Student: The target is a toxin from Aquificota: MVFTWDTDKNQKLKNSEDRNFKGFEDVILAILEDRLLDILENKNYPNQVILVVEIEDYIYAVPTILSIEEYEEGKTIFAEFKTLYPSRKLSKMYKGGKKNE

The starting antibody Fv is: VH: EVQLVESGGGLVKPGGSLKLSCAASGFTFSKKWMSWVRQSPEKRLEWVAEVKYDGSVKYYPDTLTGRFTISRDNAKNTLYLEMTSLRSEDTAMYYCASLGLIGSYWGQGTLVTVSA VL: DIVMTQSPSSLAVSVGEKVTMSCRSSQSLGNSLIAFLLLAWFQQKPGQSPKMLIYWGLTRASGVPDRFTGSGSGTDFTLTISSVQAEDLAVYYCKQSGSYITFGGGTKLEIK

This is the structural model for those sequences.
Amino acid sequence: MVFTWDTDKNQKLKNSEDRNFKGFEDVILAILEDRLLDILENKNYPNQVILVVEIEDYIYAVPTILSIEEYEEGKTIFAEFKTLYPSRKLSKMYKGGKKNE
Amino acid sequence: EVQLVESGGGLVKPGGSLKLSCAASGFTFSKKWMSWVRQSPEKRLEWVAEVKYDGSVKYYPDTLTGRFTISRDNAKNTLYLEMTSLRSEDTAMYYCASLGLIGSYWGQGTLVTVSA
Amino acid sequence: DIVMTQSPSSLAVSVGEKVTMSCRSSQSLGNSLIAFLLLAWFQQKPGQSPKMLIYWGLTRASGVPDRFTGSGSGTDFTLTISSVQAEDLAVYYCKQSGSYITFGGGTKLEIK
Repeated sequence: MVFTWDTDKNQKLKNSEDRNFKGFEDVILAILEDRLLDILENKNYPNQVILVVEIEDYIYAVPTILSIEEYEEGKTIFAEFKTLYPSRKLSKMYKGGKKNE
Repeated sequence: EVQLVESGGGLVKPGGSLKLSCAASGFTFSKKWMSWVRQSPEKRLEWVAEVKYDGSVKYYPDTLTGRFTISRDNAKNTLYLEMTSLRSEDTAMYYCASLGLIGSYWGQGTLVTVSA
Repeated sequence: DIVMTQSPSSLAVSVGEKVTMSCRSSQSLGNSLIAFLLLAWFQQKPGQSPKMLIYWGLTRASGVPDRFTGSGSGTDFTLTISSVQAEDLAVYYCKQSGSYITFGGGTKLEIK
């Protein structure tokens, strides 16, 4: 998978208290550490998905454009991160467990 | 070198109970979701339980909810599966595994045989 | 629960032949791109535990030869081996990783 993002957007996120100063590099590290918890449809932007990641005990939503492109002799997934935000709604879903307990 | 070593398998009568253990080494156990996967004599793979890296969240297939309990002890780098009310269809090789989206680790399995 | 159905259940080919095997989910895993992120393929050689071949539907795991390729969309997924080698004798499983983890029934590959 190849990850891309808008550099100016990333700097804005890393300087934002509302985002706990997290940037897209933190999303990549979470994915590599197996902290990508789910992938949801984005009802507001049908060509985007929402990556559900855990970073430092908080749950973040990461709206992302995914595409599959020919690269060399094969197909490669390209993921363009659009933004990230902490989510109380998703924290309830994923910190509380699914069936209970 | 990653190692997952299961133990506690054996022969048990229907209705009995058994607790499996899995000793982990060669990776940061407390950062990984852990799973139990069983393989029947017919070679079908079935996921039976999963637990979050801190032990706080547990998942089971609907068909097994209530009979199997997964747990972990991060201080001992050990994963557990407690099985109760065992049936002949629970006869399988039980694998300790980490089933990440980008990679996996598997043990060699421990055999559980449920027979009268 | 999502059922993953694999076909064929078994096949036998000669070294150097191309092999294609299928995996179908009983329900949509989301849009076609989500399907790739939730689907993996596993190889189990005789006497061994399973080993991941493909993750995210099309990405080869470390050390996996480029003769193995994954593809698919919606509920239909394919593993292709472009030129089978003797060491590819194994059972191949697909796995989906949504809310529950489900494996397909497997495809047994034999070498003539």

Tutor: All structures and binding effects here are predictions, so experiments might show otherwise.

Student: Numbering each chain sequentially, heavy Y59 grazes target K98, and light I34 lies against target I39, E41 and V49. Does the heavy Y59G, light I34L variant lose affinity?

Tutor: No, predicted affinity is preserved. G59 has no stable contact and L34 misses V49, so those contacts seem dispensable here. The starting design remains our template, the best so far.

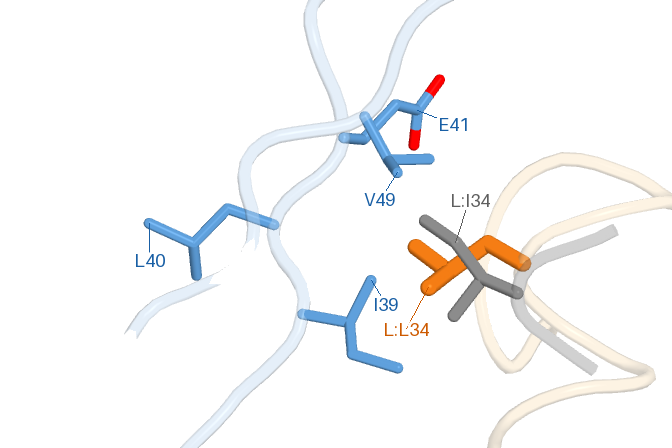
Light I34L near target I39, E41 and V49, with the old side chain gray, the new orange and target residues blue. The close-ups each come from a single predicted structure, whose polar contacts are dashed; only those that persist from model to model count as bonds in the text.

Student: Light L58 rests on target I68, K75 and I77, while light T59 skims I77. Is the L58W, T59Y variant a stronger binder?

Tutor: No, it's predicted to be far weaker. No reliable pose emerges, so crowding by two large rings is only a guess.

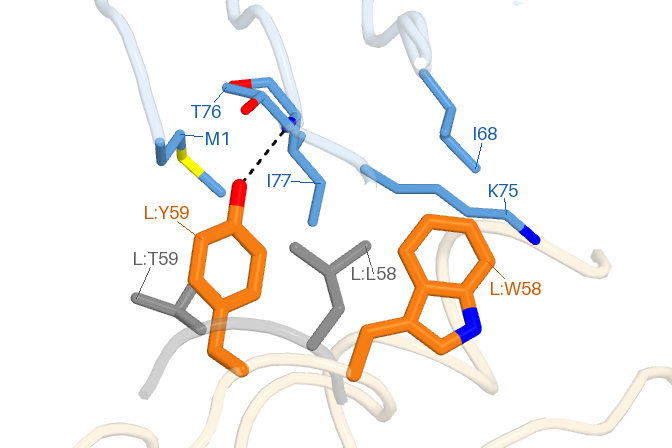
Light L58W and T59Y near target I68, K75 and I77.

Student: Heavy V57 meets target G97, and light L38 brushes target I39. Should I expect heavy V57T with light L38V to boost binding?

Tutor: No, expect little change, so the template stays. T57 keeps G97 and hydrogen-bonds to the target G96 backbone, while the shorter V38 loses its contact.

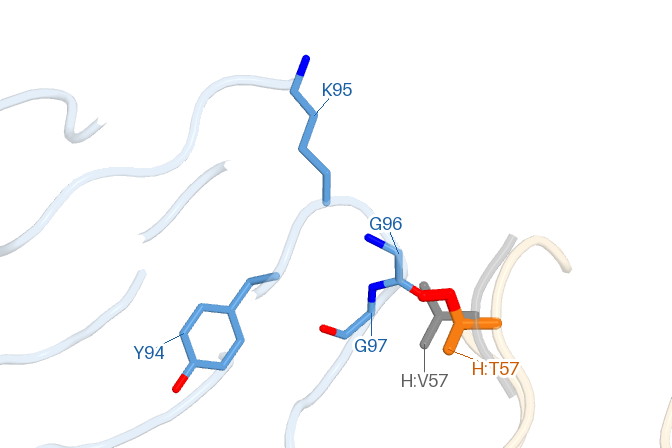
Heavy V57T near target G96 and G97.

Student: Heavy K31 grazes target E33 and R35. Light L37 contacts target M1, I39 and L66, and light L58 target I68, K75 and I77. Verdict on heavy K31N with light L37V and L58T?

Tutor: Highly detrimental, by prediction, with no dependable pose. Shortening both leucines may weaken hydrophobic packing, but no single replacement can be blamed.

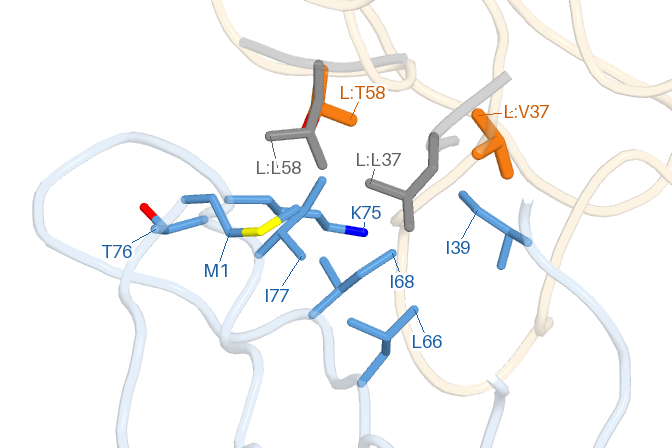
Light L37V and L58T laid onto the earlier pose, near target I39, L66, I68 and I77.

Student: Light L58 has those same partners, and light S99 has no regular one. Does the L58F, S99R variant lose affinity?

Tutor: No, it gains predicted affinity and becomes the template. F58 keeps leucine's partners and adds target T76, while the long R99 reaches target M93 and Y94. Either could help. The pose also shifts: heavy Y53 leaves target R35, and heavy Y59 and I102 gain hydrogen bonds to target M93 and D34, respectively.

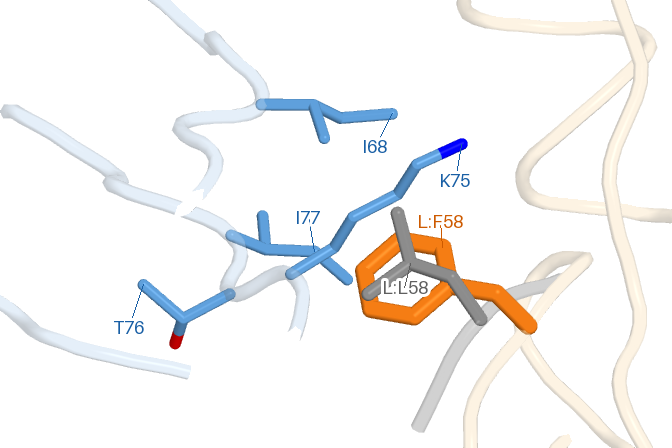
Light L58F near target I68, K75, T76 and I77.

Student: Heavy K52 now lies along target K95, hydrogen-bonding to its backbone, and heavy Y53 leans on target E54. Is the K52V, Y53W variant a stronger binder?

Tutor: Yes, stronger in the predictions, and both carry forward. V52 loses the bond but still touches K95, and W53 spans E54 and K95. The broader ring may help, as may removing a positive charge beside a lysine.

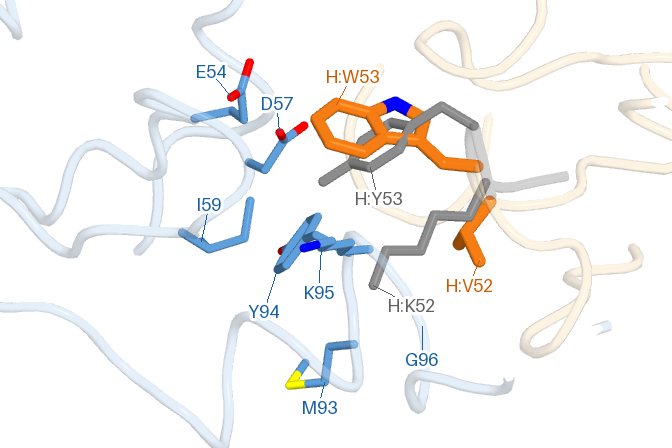
Heavy K52V and Y53W near target E54 and K95.

Student: Light L37 nestles against target I39 and I77, and light G98 skims target D38. Should I expect L37Y with G98R to boost binding?

Tutor: No, expect a steep decline. Y37 adds target L66, and R98 hydrogen-bonds to the target I39 backbone. However, heavy K31 loses its salt bridge to target D57, heavy V52 leaves target K95, and light L33 leaves target I68. The added bulk may unseat the interface.

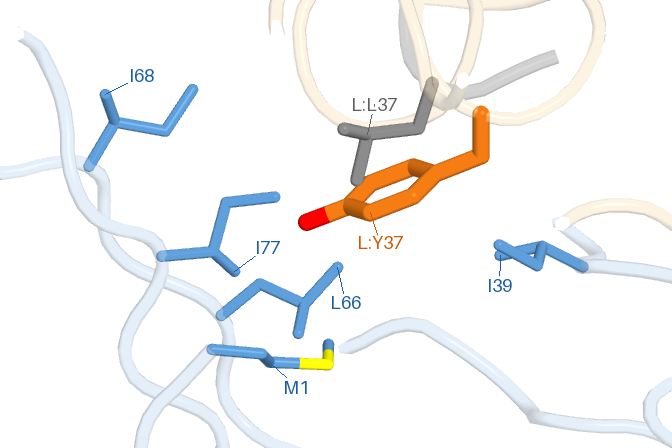
Light L37Y near target I39, L66 and I77.

Student: Heavy K32 has no lasting contact, and the heavy G103 backbone hydrogen-bonds to target D34. Verdict on K32R with G103T?

Tutor: Neutral, as modelled, so neither is kept. R32 forms a salt bridge with D34, and T103 adds a side-chain hydrogen bond to it. Losing the bridge from heavy K31 to target D57 may offset them.

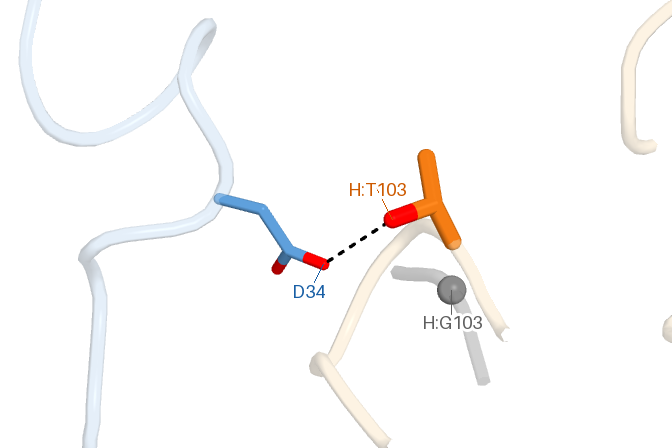
Heavy G103T beside target D34.

Student: Heavy Y59 hydrogen-bonds to the target M93 backbone. Does the Y59F variant lose affinity?

Tutor: No, computed affinity is preserved, and the template stands. Without the hydroxyl, F59 only brushes M93, suggesting the bond isn't essential. Elsewhere, heavy W33 gains target L37, while heavy K31 loses target D57.

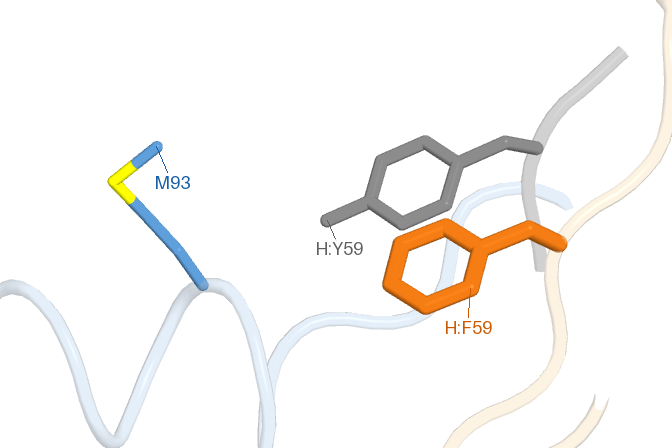
Heavy Y59F beside target M93.

Student: Heavy I102 holds target D34 through packing and a backbone hydrogen bond, and light G30 just reaches target E41. Is the heavy I102R, light G30S variant a stronger binder?

Tutor: No, it's predicted to bind about as well, and isn't adopted. R102 retains D34 and hydrogen-bonds to the target L32 backbone, while S30 bonds to E41. These added contacts don't explain the flat result.

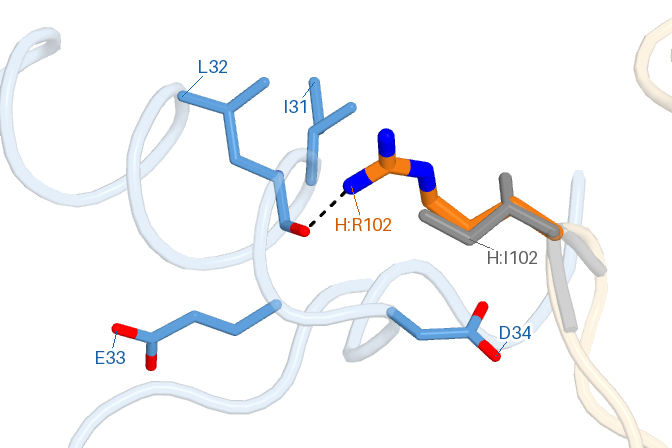
Heavy I102R near target L32 and D34.

Student: With heavy I102 still against target D34, should I expect I102F alone to boost binding?

Tutor: No, expect a large decline. F102 settles on target I31, and heavy positions 101 to 103 all lose their backbone hydrogen bonds to D34. The rigid ring probably displaces this CDR-H3 stretch, whereas flexible arginine fits. A new salt bridge from heavy K32 to D34 doesn't rescue it.

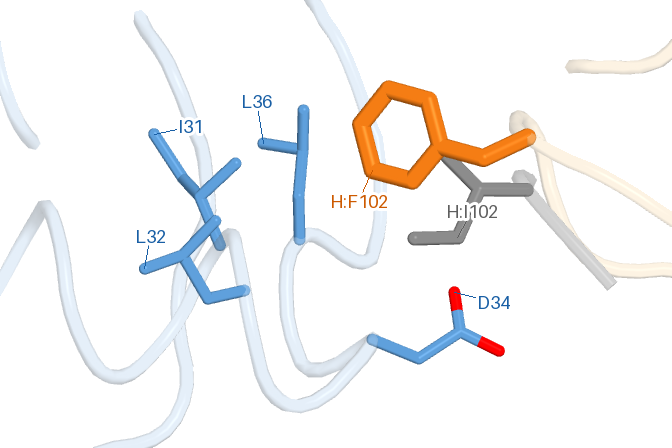
Heavy I102F near target I31 and D34.

Student: Heavy W33 lies on target Y94 and hydrogen-bonds to its backbone, heavy V57 touches target G96, and light Y100 has no consistent partner. Verdict on heavy W33Y and V57G with light Y100F?

Tutor: Beneficial, by prediction, and all three enter the template. Y33 keeps the bond and reaches target L37, G57 makes only glancing contact, and F100 stays unengaged. New hydrogen bonds join heavy W53 to target D57, heavy Y59 to target G96, and light R99 to target D38. Smaller residues may let the loops settle, though credit can't be divided.

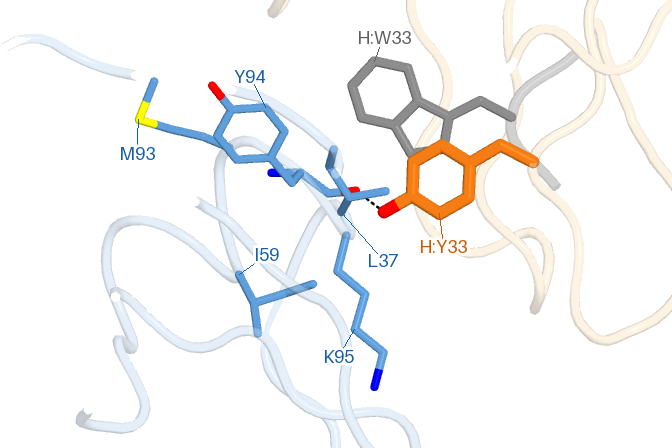
Heavy W33Y near target L37 and Y94.

Student: Heavy Y33 and G57 sit as you describe, and light F58 covers target I68, K75 and I77. Does the variant with heavy Y33R and G57L plus light F58S lose affinity?

Tutor: No, modelled affinity is preserved, leaving the template unchanged. R33 only grazes its partners and S58 disengages, but L57 meets target M93 and G96. That and new hydrophobic contacts elsewhere may compensate, so the ring at light 58 seems not to be indispensable.

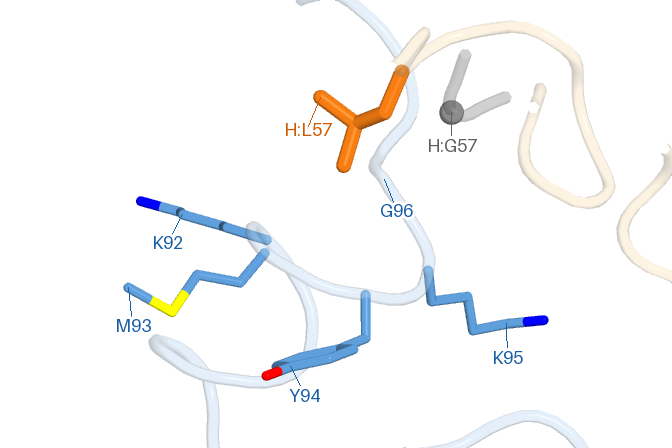
Heavy G57L near target M93 and G96.

Student: Heavy G57 skims target K95 and G96. Heavy L101 rests on target L36, its backbone bonded to target D34. Is the G57S, L101R variant a stronger binder?

Tutor: No, it's predicted to be much weaker. S57 remains marginal, while R101 keeps leucine's contacts and adds hydrogen bonds to the target L36 and L37 backbones and a salt bridge to target D38. Yet the template's newly gained bonds from heavy W53, heavy Y59 and light R99 vanish. Accommodating a long, charged residue may cost more than it returns.

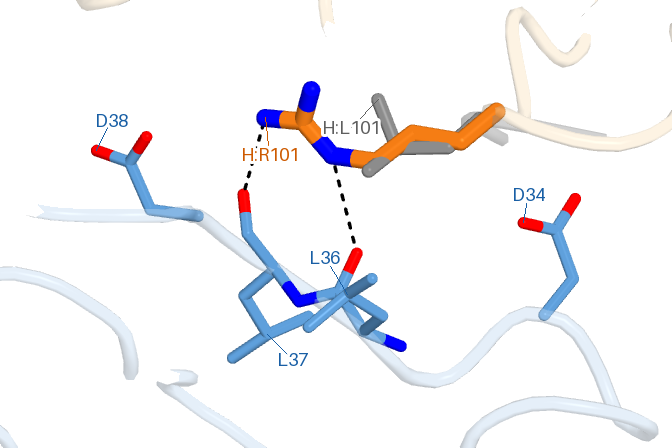
Heavy L101R near target D34, L36, L37 and D38.

Student: Light L37 contacts target I39 and I77, and light R99 engages target D38, M93 and Y94. Should I expect L37F with R99S to boost binding?

Tutor: No, expect a sharp decline. F37 adds target M1 and L66, but neighboring light F36 and L38 lose target I68 and I39, and S99 holds none of arginine's partners. Crowding, the missing arginine or both could be responsible.

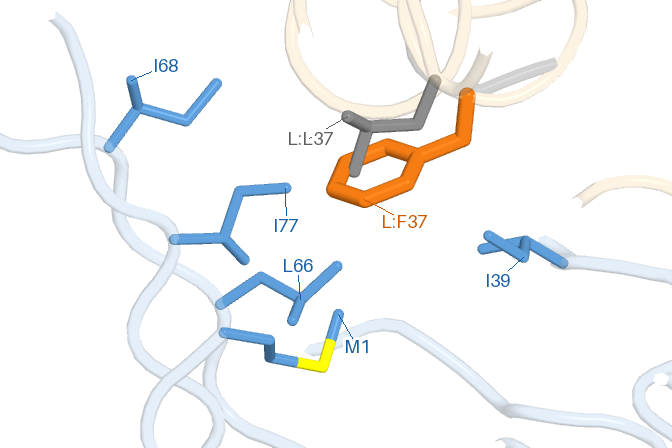
Light L37F near target M1, I39, L66 and I77.

Student: Light G30 still only brushes target E41. Verdict on G30S alone?

Tutor: Beneficial, in the predictions, and it joins the template. S30 hydrogen-bonds to E41 through both backbone and hydroxyl, and light L29 closes against E41, plausibly securing CDR-L1. Heavy I102R may mask this gain in the earlier pairing, but the templates also differ.

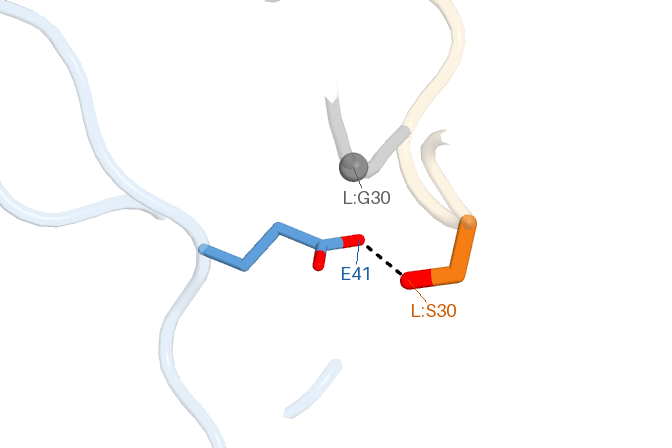
Light G30S beside target E41, with the old binder laid onto the new pose.

Student: Which design is best overall?

Tutor: This one, predicted to bind far better than the start, with a confidently modelled interface. It carries heavy W33Y, K52V, Y53W and V57G, and light G30S, L58F, S99R and Y100F: VH: EVQLVESGGGLVKPGGSLKLSCAASGFTFSKKYMSWVRQSPEKRLEWVAEVVWDGSGKYYPDTLTGRFTISRDNAKNTLYLEMTSLRSEDTAMYYCASLGLIGSYWGQGTLVTVSA VL: DIVMTQSPSSLAVSVGEKVTMSCRSSQSLSNSLIAFLLLAWFQQKPGQSPKMLIYWGFTRASGVPDRFTGSGSGTDFTLTISSVQAEDLAVYYCKQSGRFITFGGGTKLEIK

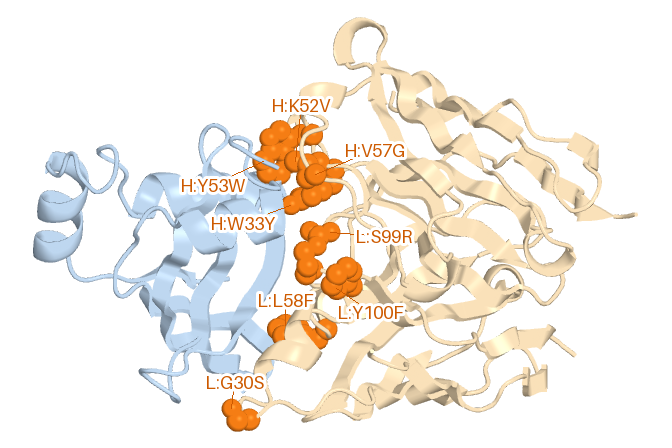
The final complex, with the target pale blue, the binder pale orange and side chains differing from the start as orange spheres.

Student: What does this target want from a binder?

Tutor: The predictions favor hydrophobic side chains, such as light L33, I34, L37 and F58, over the target strands bearing I39, L66, I68 and I77. They also favor a small hydrogen-bond donor at light 30 for target E41, and a heavy 101 to 103 backbone positioned to bond with target D34.

Around target M93 to K95, they favor arginine at light 99, tyrosine at heavy 33, and valine at heavy 52 beside tryptophan at heavy 53, though each arrives alongside other replacements.

They argue against phenylalanine at heavy 102. Less certainly, since these come in combinations, avoid resizing light L37, pairing large rings at light 58 and 59, or putting arginine at heavy 101 or light 98. An added salt bridge or hydrogen bond is no assurance of better predicted binding when established contacts give way.